Design review of an antibody Fv against UPF0122 protein E7411_01700

An asparagine, set where a short loop runs into a helix, meets both antibody chains at this site on UPF0122 protein E7411_01700 from an Oscillospiraceae bacterium. All structures here are models, and all binding outcomes are computed from them rather than measured.

Target: MAKDLKMCVLLDIYGELLTEKQYEIMDFYYNQDYSLAEISEHLDITRQGVRDSIKRSEQTLIEFEDKLNLSEKFGSNRENFEKISKILKEMSHYNNTRIRDNKLQGWLSEMAGIIDKLEL

Starting Fv: VH: EVQLVESGGGLVQPGGSLRLSCAASGFTIRSHQMHWVRQAPGKGLEWVASIWVRIDVSSYADSVKGRFTISADTSKNTAYLQMNSLRAEDTAVYYCARDLYTKKPGGYYTTEYPIAYWGQGTLVTVSS VL: DIQMTQSPSSLSASVGDRVTITCRASQSISNDLAWYQQKPGKAPKLLIYSASTLQSGVPSRFSGSRSGTDFTLTISSLQPEDFATYYCQQSYITPFTFGQGTKVEIK

Computed backbone of the complex, before any changes:
């Protein structure tokens, strides 16, 4: 059964709005990539109970996104950050081959690092 | 505690190859400029190569261009110097080094990228 | 490429002396000049960067200054542990270059 990677994003954004138990099961399933059977054994609950908790939590996360649209807003920023990252790579190459200014290269590397942190 | 440990030096014949490794600890090399600097016996310091690891941008001294390749493997936190077509004049102690850079809160940028932290070096001898 | 001309190539001085080592760049390098100390069999140690900024843990008797393309390392009162070879290095543009070194010997 394929896990929806978009659900990992919703869990990151809205996971604190879930109960502690709901979050624990969702974290095992989506972030730690446990199977339903593995979660069932680990938490000593039925596979049906695990499945029901995941389904309810997924619906809750989807309802929050439908109302708040934070995942879509972060997606737009990701596209902008990808454009900036491409420009930085082109500037780095230009500097390395034409100007060779070490400070400029360092600043471009720091900007790339900032973009790396924001793409989450 | 920044540490850099070089390895891979040794005796090699002219025309041969060696790969030097620089295992880093106490920091993540991805955020830094890494360097190789060499010193022939009884001689001064000579810069060999540098790499800005995050952006994968490297540069070389003219004396080694086309023969040496600097690289990094962030998963092993290790920098490398692949040395090909070795010559007698490449005989030296090879130092791995890191820049001074320390990330500052608030995104302030500085011109503080001097070579700051050095390993103890590994000897490469090119002799027939 | 930028040549770094360092002088003198060697000097002898007594404990307590004021020692001055100079380094000239063949073109402007802004303040992108560092000074290193190297003792026999050891790796270099950063003393000063950005021409005049003292590295953490370096004694205050070391200082650096700039006048145009001329850079100076000064040891205000030479100590026995200051016996070493000193190098300047520009990091303004690649290729980076070192001066040829100054050996400081204690009389």
């Amino acid at each position: 059964m394929a896990k929806d990677l978009k659900m990992c994003v919703l869990l990151d954004i809205y996971g604190e709005l879930l109960t502690e138990k709901q979050y624990e099961i969702m974290d095992f399933y989506y972030n730690q990539d446990y199977s339903l059977a593995e979660i069932s054994e680990h938490l000593d609950i039925t596979r049906q109970g695990v499945r029901d908790s995941i389904k309810r939590s997924e619906q809750t996360l989807i309802e929050f996104e439908d109302k708040l649209n934070l995942s879509e807003k972060f997606g737009s920023n990701r596209e902008n950050f990808e454009k900036i990252s491409k420009i930085l790579k082109e500037m780095s190459h230009y500097n390395n081959t034409r100007i060779r200014d070490n400070k400029l290269q360092g600043w471009l590397s720091e900007m790339a690092g900032i973009i790396d942190k924001l793409e989450l | 505690e920044v540490q850099l440990v070089e390895s891979g030096g040794g005796l090699v014949q002219p025309g041969g190859s060696l790969r030097l490794s620089c295992a880093a600890s106490g920091f993540t090399i991805r955020s830094h400029q890494m360097h190789w600097v060499r010193q022939a016996p009884g001689k001064g310091l000579e810069w060999v190569a540098s790499i800005w690891v995050r952006i994968d941008v490297s540069s070389y001294a003219d004396s080694v261009k086309g023969r040496f390749t600097i690289s990094a493997d962030t998963s092993k936190n290790t920098a490398y110097l692949q040395m090909n077509s070795l010559r007698a004049e490449d005989t030296a102690v090879y130092y791995c080094a890191r820049d001074l850079y320390t990330k500052k809160p608030g995104g302030y940028y500085t011109t503080e990228y001097p070579i700051a932290y050095w390993g103890q070096g590994t000897l490469v001898t090119v002799s027939s | 490429d930028i040549q770094m001309t360092q002088s003198p190539s060697s000097l002898s001085a007594s404990v307590g002396d004021r020692v001055t080592i100079t380094c000239r760049a063949s073109q402007s390098i802004s303040n992108d000049l560092a000074w290193y100390q190297q003792k026999p069999g050891k790796a270099p140690k950063l003393l000063i960067y950005s021409a005049s900024t003292l590295q953490s843990g370096v004694p205050s008797r070391f200082s650096g200054s700039r006048s145009g393309t001329d850079f100076t390392l000064t040891i205000s009162s030479l100590q026995p542990e200051d016996f070493a070879t000193y190098y300047c290095q520009q990091s303004y543009i690649t290729p980076f270059t070192f001066g040829q070194g100054t050996k400081v010997e204690i009389k």

Numbering is sequential along each chain. Binder residues carry VH or VL, and unprefixed residues belong to the target. Initially, VH Q33, VL Y92 and VL F96 meet that asparagine, N102. Each step is compared with the working design, the best so far.

VH Y109T, in CDR-H3, brings no predicted change and is set aside. The tyrosine only grazes E110, M111 and I114, and threonine makes no lasting contact, so there seems little to lose.

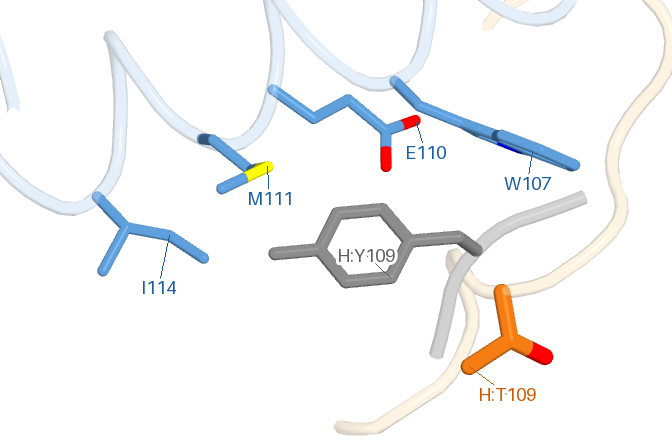
VH Y109T near W107, E110, M111 and I114, with the old side chain gray, the new one orange and target residues blue. Dashes in these pictures mark polar contacts in a single prediction; the discussion ignores those that don't recur across predictions.

VH Y113F, also in CDR-H3, is predicted to be neutral and is not kept. Tyrosine rests on G106 and hydrogen-bonds to its backbone and to E110. Phenylalanine lacks the hydroxyl but packs against K103, G106 and W107, which may compensate.

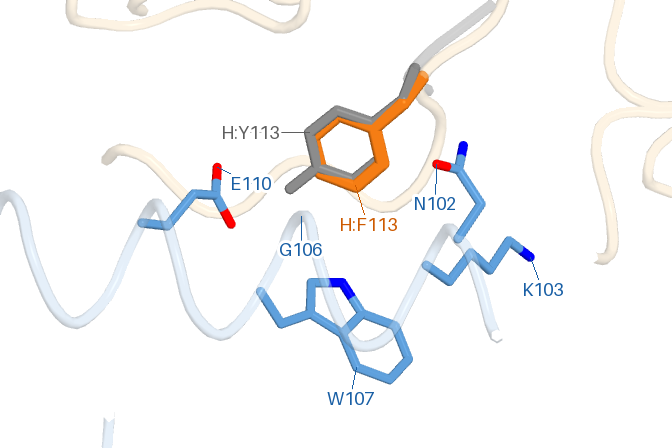
VH Y113F with N102, K103, G106, W107 and E110.

VH V57N/VL S91H gives a large predicted loss and is dropped. Beforehand, the CDR-H2 valine packs against N96 and Q105, while the CDR-L3 serine brushes N102. The variant cannot be placed reliably, so lost packing and crowding by histidine are only possible causes.

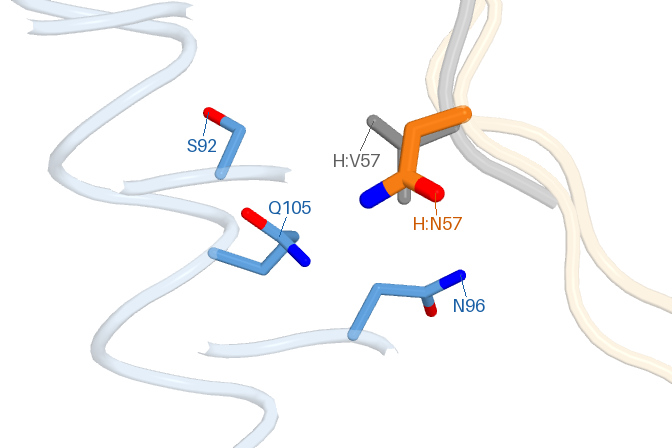
VH V57N near S92, N96 and Q105, with the variant overlaid on the earlier pose.

VH Y109V leaves the prediction level, and tyrosine stays. Valine trades the faint contacts with E110, M111 and I114 for one with W107. As with threonine, the ring appears dispensable in this setting.

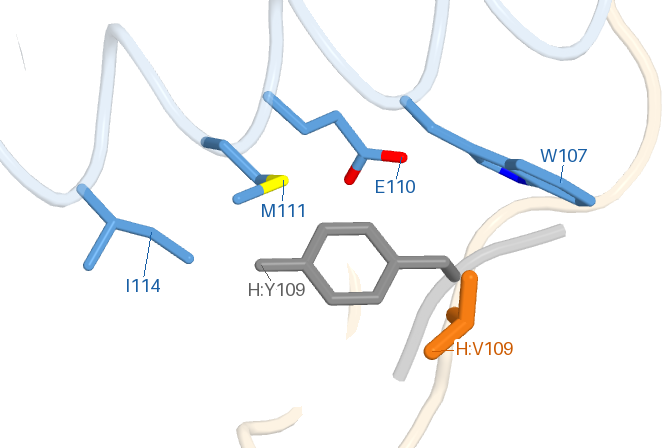
VH Y109V with W107, E110, M111 and I114.

VL Y92L/T94P, in CDR-L3, is a predicted loss and is discarded. The original residues bond backbone to backbone with N102 and R100, respectively. In the shifted pose, leucine has no stable contact and proline lies against G106 and S109. Proline lacks a backbone NH and restricts loop shape, which could disrupt the pairing, though leucine may share responsibility.

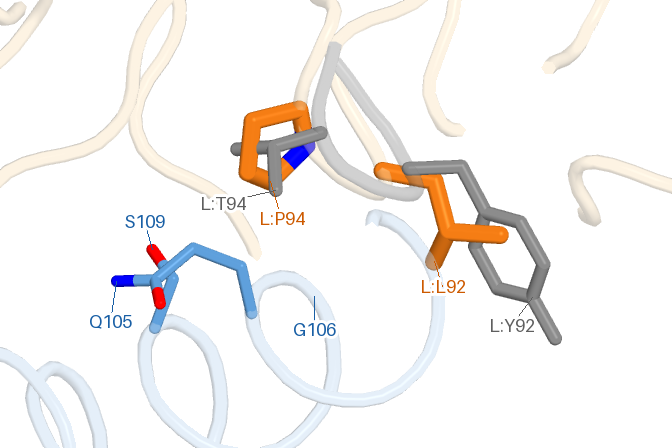
VL Y92L/T94P near Q105, G106 and S109, with the old binder overlaid on the new pose.

With VH Y101N/VL F96W comes a predicted loss, leaving the working design unchanged. In CDR-H3, tyrosine packs on E110, which asparagine scarcely reaches. In CDR-L3, tryptophan sits against N102 as phenylalanine does. Reduced packing or added bulk could be the cost.

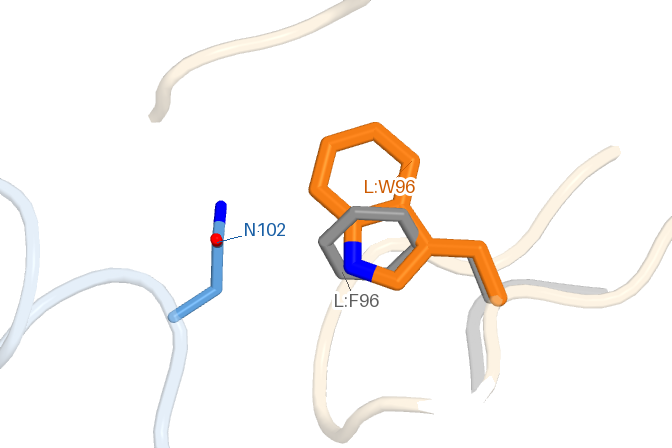
VL F96W beside N102.

VH S59T produces a predicted loss and is rejected. Both side chains only skim N96, so the contacts do not explain it.

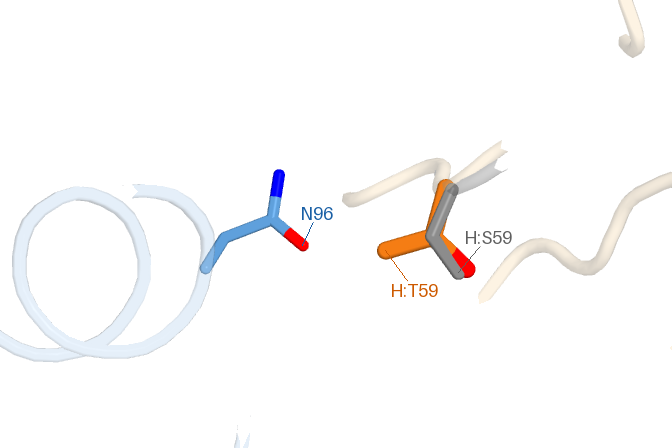
VH S59T beside N96.

VH I55Q, in CDR-H2, makes no predicted difference and is not adopted. Isoleucine packs on Q105 and S109, whereas glutamine packs on S92 and S109 and hydrogen-bonds to S92. The pose shifts, and VH E112 forms a salt bridge with K103. The new polar contacts may simply offset the altered packing.

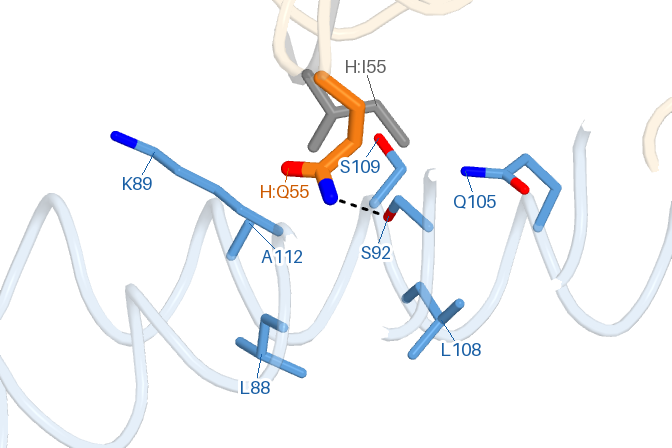
VH I55Q with S92, Q105, L108, S109 and A112.

VH I55L/VL T94W yields a predicted gain and becomes the working design. Leucine leaves Q105 and lies against L108, S109 and A112, a largely nonpolar patch that suits it. Tryptophan retains threonine's backbone pairing with R100 while spreading over N96, R100, N102 and Q105. VH W52 also engages N102 and VH Y113 reaches W107, although the VH S58 backbone loses its bond to N96. Broader packing plausibly helps, but neither mutation can be credited alone.

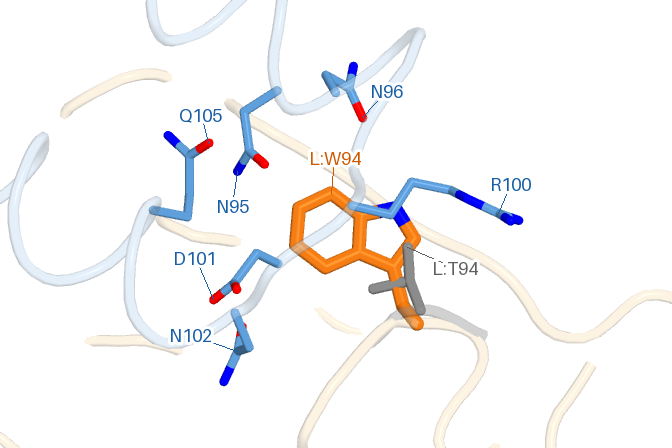
VL T94W with N96, R100, D101, N102 and Q105.

VH T110P/VL W94T shows no predicted change, so the working design stands. Proline loses the CDR-H3 backbone bonds to W107 and E110. The restored VL threonine still bonds to R100 but gives up tryptophan's packing, and VH W52 releases N102. Meanwhile, VH S58 regains N96, and VH L55 exchanges A112 for S92 and Q105. These trades may balance, which cautions against calling the VL tryptophan essential.

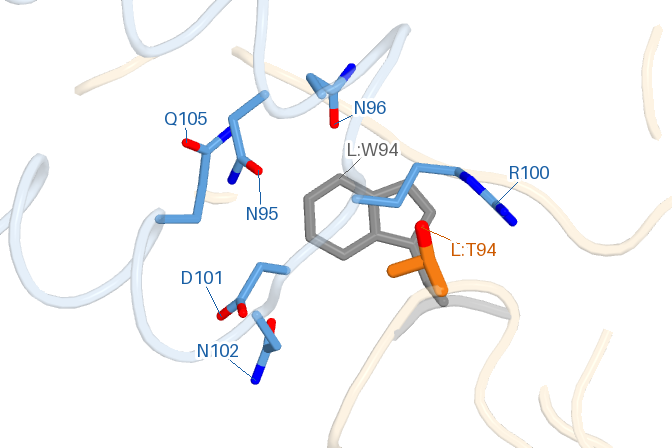
VL W94T with N96, R100, D101, N102 and Q105.

For VL Y92R the result is a predicted gain, and the mutation is carried forward. Arginine preserves tyrosine's backbone bond with N102, adds packing on D101 and K103, and forms a salt bridge with D101. That charge pairing probably outweighs repulsion from nearby K103. Alongside, VL I93 moves from R100 to D101, and VL W94 hydrogen-bonds to N102.

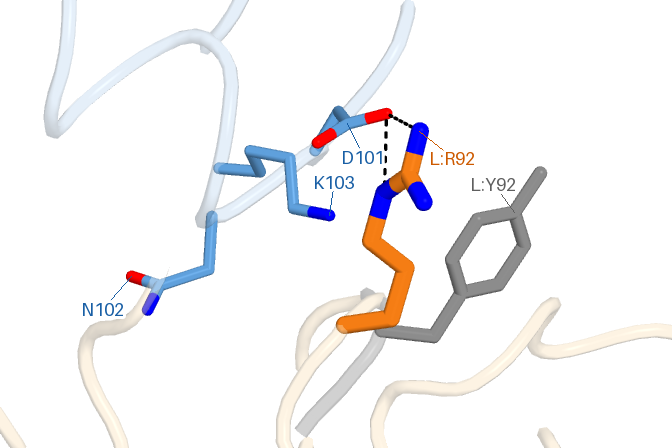
VL Y92R with D101, N102 and K103.

VL I93F/F96L delivers a predicted gain and joins the working design. The partners stay the same, D101 for VL 93 and N102 for VL 96. The VL S91 backbone gains a bond to N102, while VL W94 loses one to R100 and framework VH K65 approaches the like-charged R100. A smaller side chain at VL 96 may let the loop settle around N102, but the two mutations are not separated.

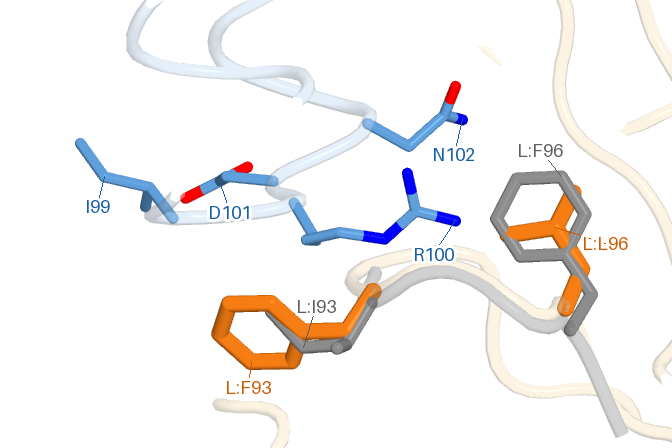
VL I93F/F96L with I99, R100, D101 and N102.

VH V57T/VL L96R leads to a large predicted loss and is abandoned. Threonine keeps valine's packing on N96 and hydrogen-bonds to S92, but leaves Q105. Arginine hardly meets N102, where leucine packs. VH W52, VH L55 and VH Y113 lose packing on N102, A112 and W107, respectively, and new contacts from VH S58 and VL W94 apparently fall short. Polarity at either position could be responsible.

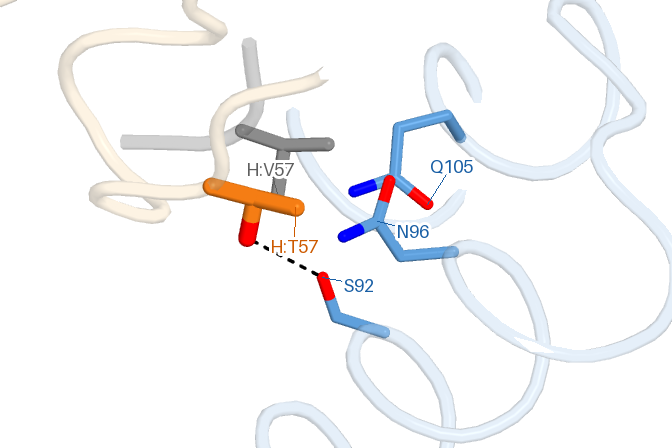
VH V57T with S92, N96 and Q105.

VH K103R, in CDR-H3, is neutral in the prediction and is not retained. Lysine sits near the like-charged K117, while arginine merely brushes I114. Any relief may be canceled by the loss of a bond from the VH Y109 backbone to E110.

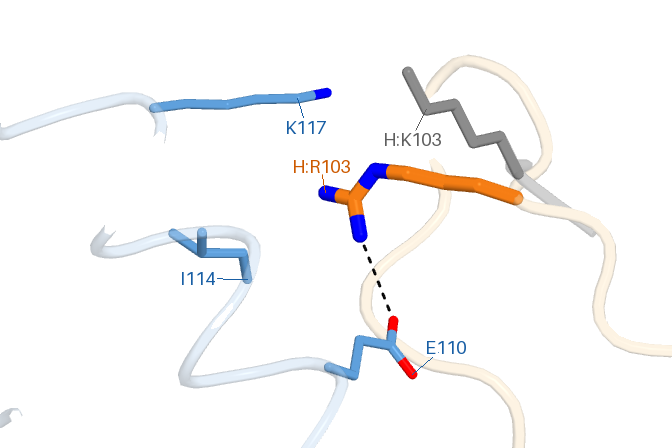
VH K103R with E110, I114 and K117.

VH L55T/VL D32W incurs a large predicted loss and is left out. Tryptophan removes the CDR-L1 salt bridge with K103 and finds no steady partner. The Fv adopts a different pose, in which threonine leaves leucine's L108 and S109 contacts, packs on S85, A112, I115 and D116, and hydrogen-bonds to D116. Losing either the charge pair or the leucine packing might dislodge the original arrangement.

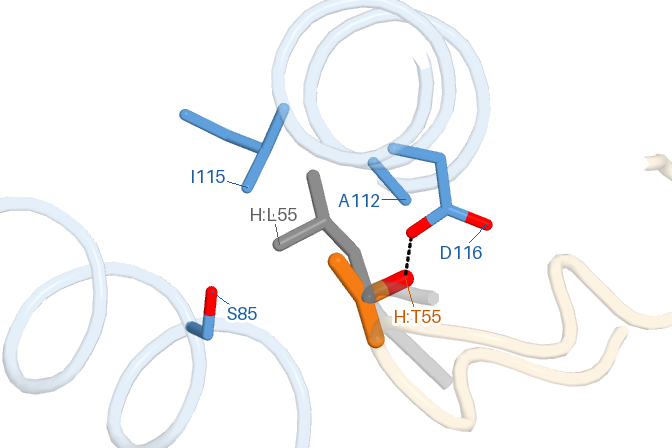
VH L55T near S85, A112, I115 and D116, with the old binder overlaid on the new pose.

The best design combines VH I55L with VL Y92R/I93F/T94W/F96L. It is a large predicted gain over the start, with moderate confidence in the modeled interface.

Final Fv: VH: EVQLVESGGGLVQPGGSLRLSCAASGFTIRSHQMHWVRQAPGKGLEWVASIWVRLDVSSYADSVKGRFTISADTSKNTAYLQMNSLRAEDTAVYYCARDLYTKKPGGYYTTEYPIAYWGQGTLVTVSS VL: DIQMTQSPSSLSASVGDRVTITCRASQSISNDLAWYQQKPGKAPKLLIYSASTLQSGVPSRFSGSRSGTDFTLTISSLQPEDFATYYCQQSRFWPLTFGQGTKVEIK

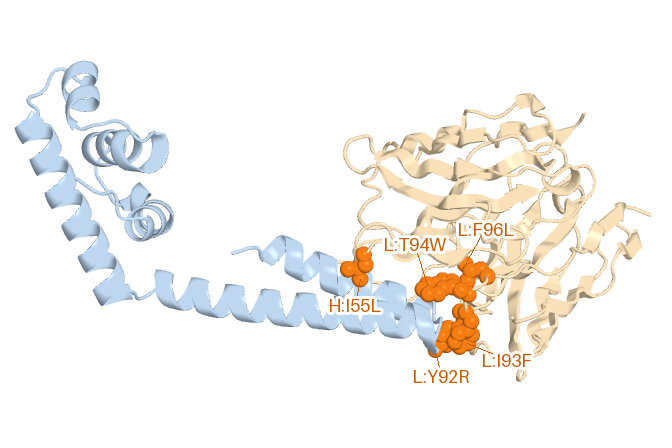
The final complex, with the target pale blue, the binder pale orange and the changed side chains as orange spheres.

The predictions favor a binder that surrounds N102 and pairs its CDR-L3 backbone with R100 and N102. Arginine at VL 92, facing D101, is the only mutation with an isolated predicted gain. Phenylalanine at VL 93, tryptophan at VL 94 and leucine at both VL 96 and VH 55 are favored as parts of pairs. Along the helix, the models retain VH W52 and an aromatic at VH 113 over G106, VH Y101 against E110, and VH V57 on N96 and Q105. Salt bridges join VL D32 to K103, and VH R30 and VH R54 to D116.

The predictions tolerate smaller residues at VH 109 and arginine at VH 103, but disfavor threonine at VH 59. On evidence from paired mutations only, they also argue against polar residues at VH 57, asparagine at VH 101, threonine at VH 55, and, in VL, tryptophan at 32, histidine at 91, leucine at 92, proline at 94, and tryptophan or arginine at 96.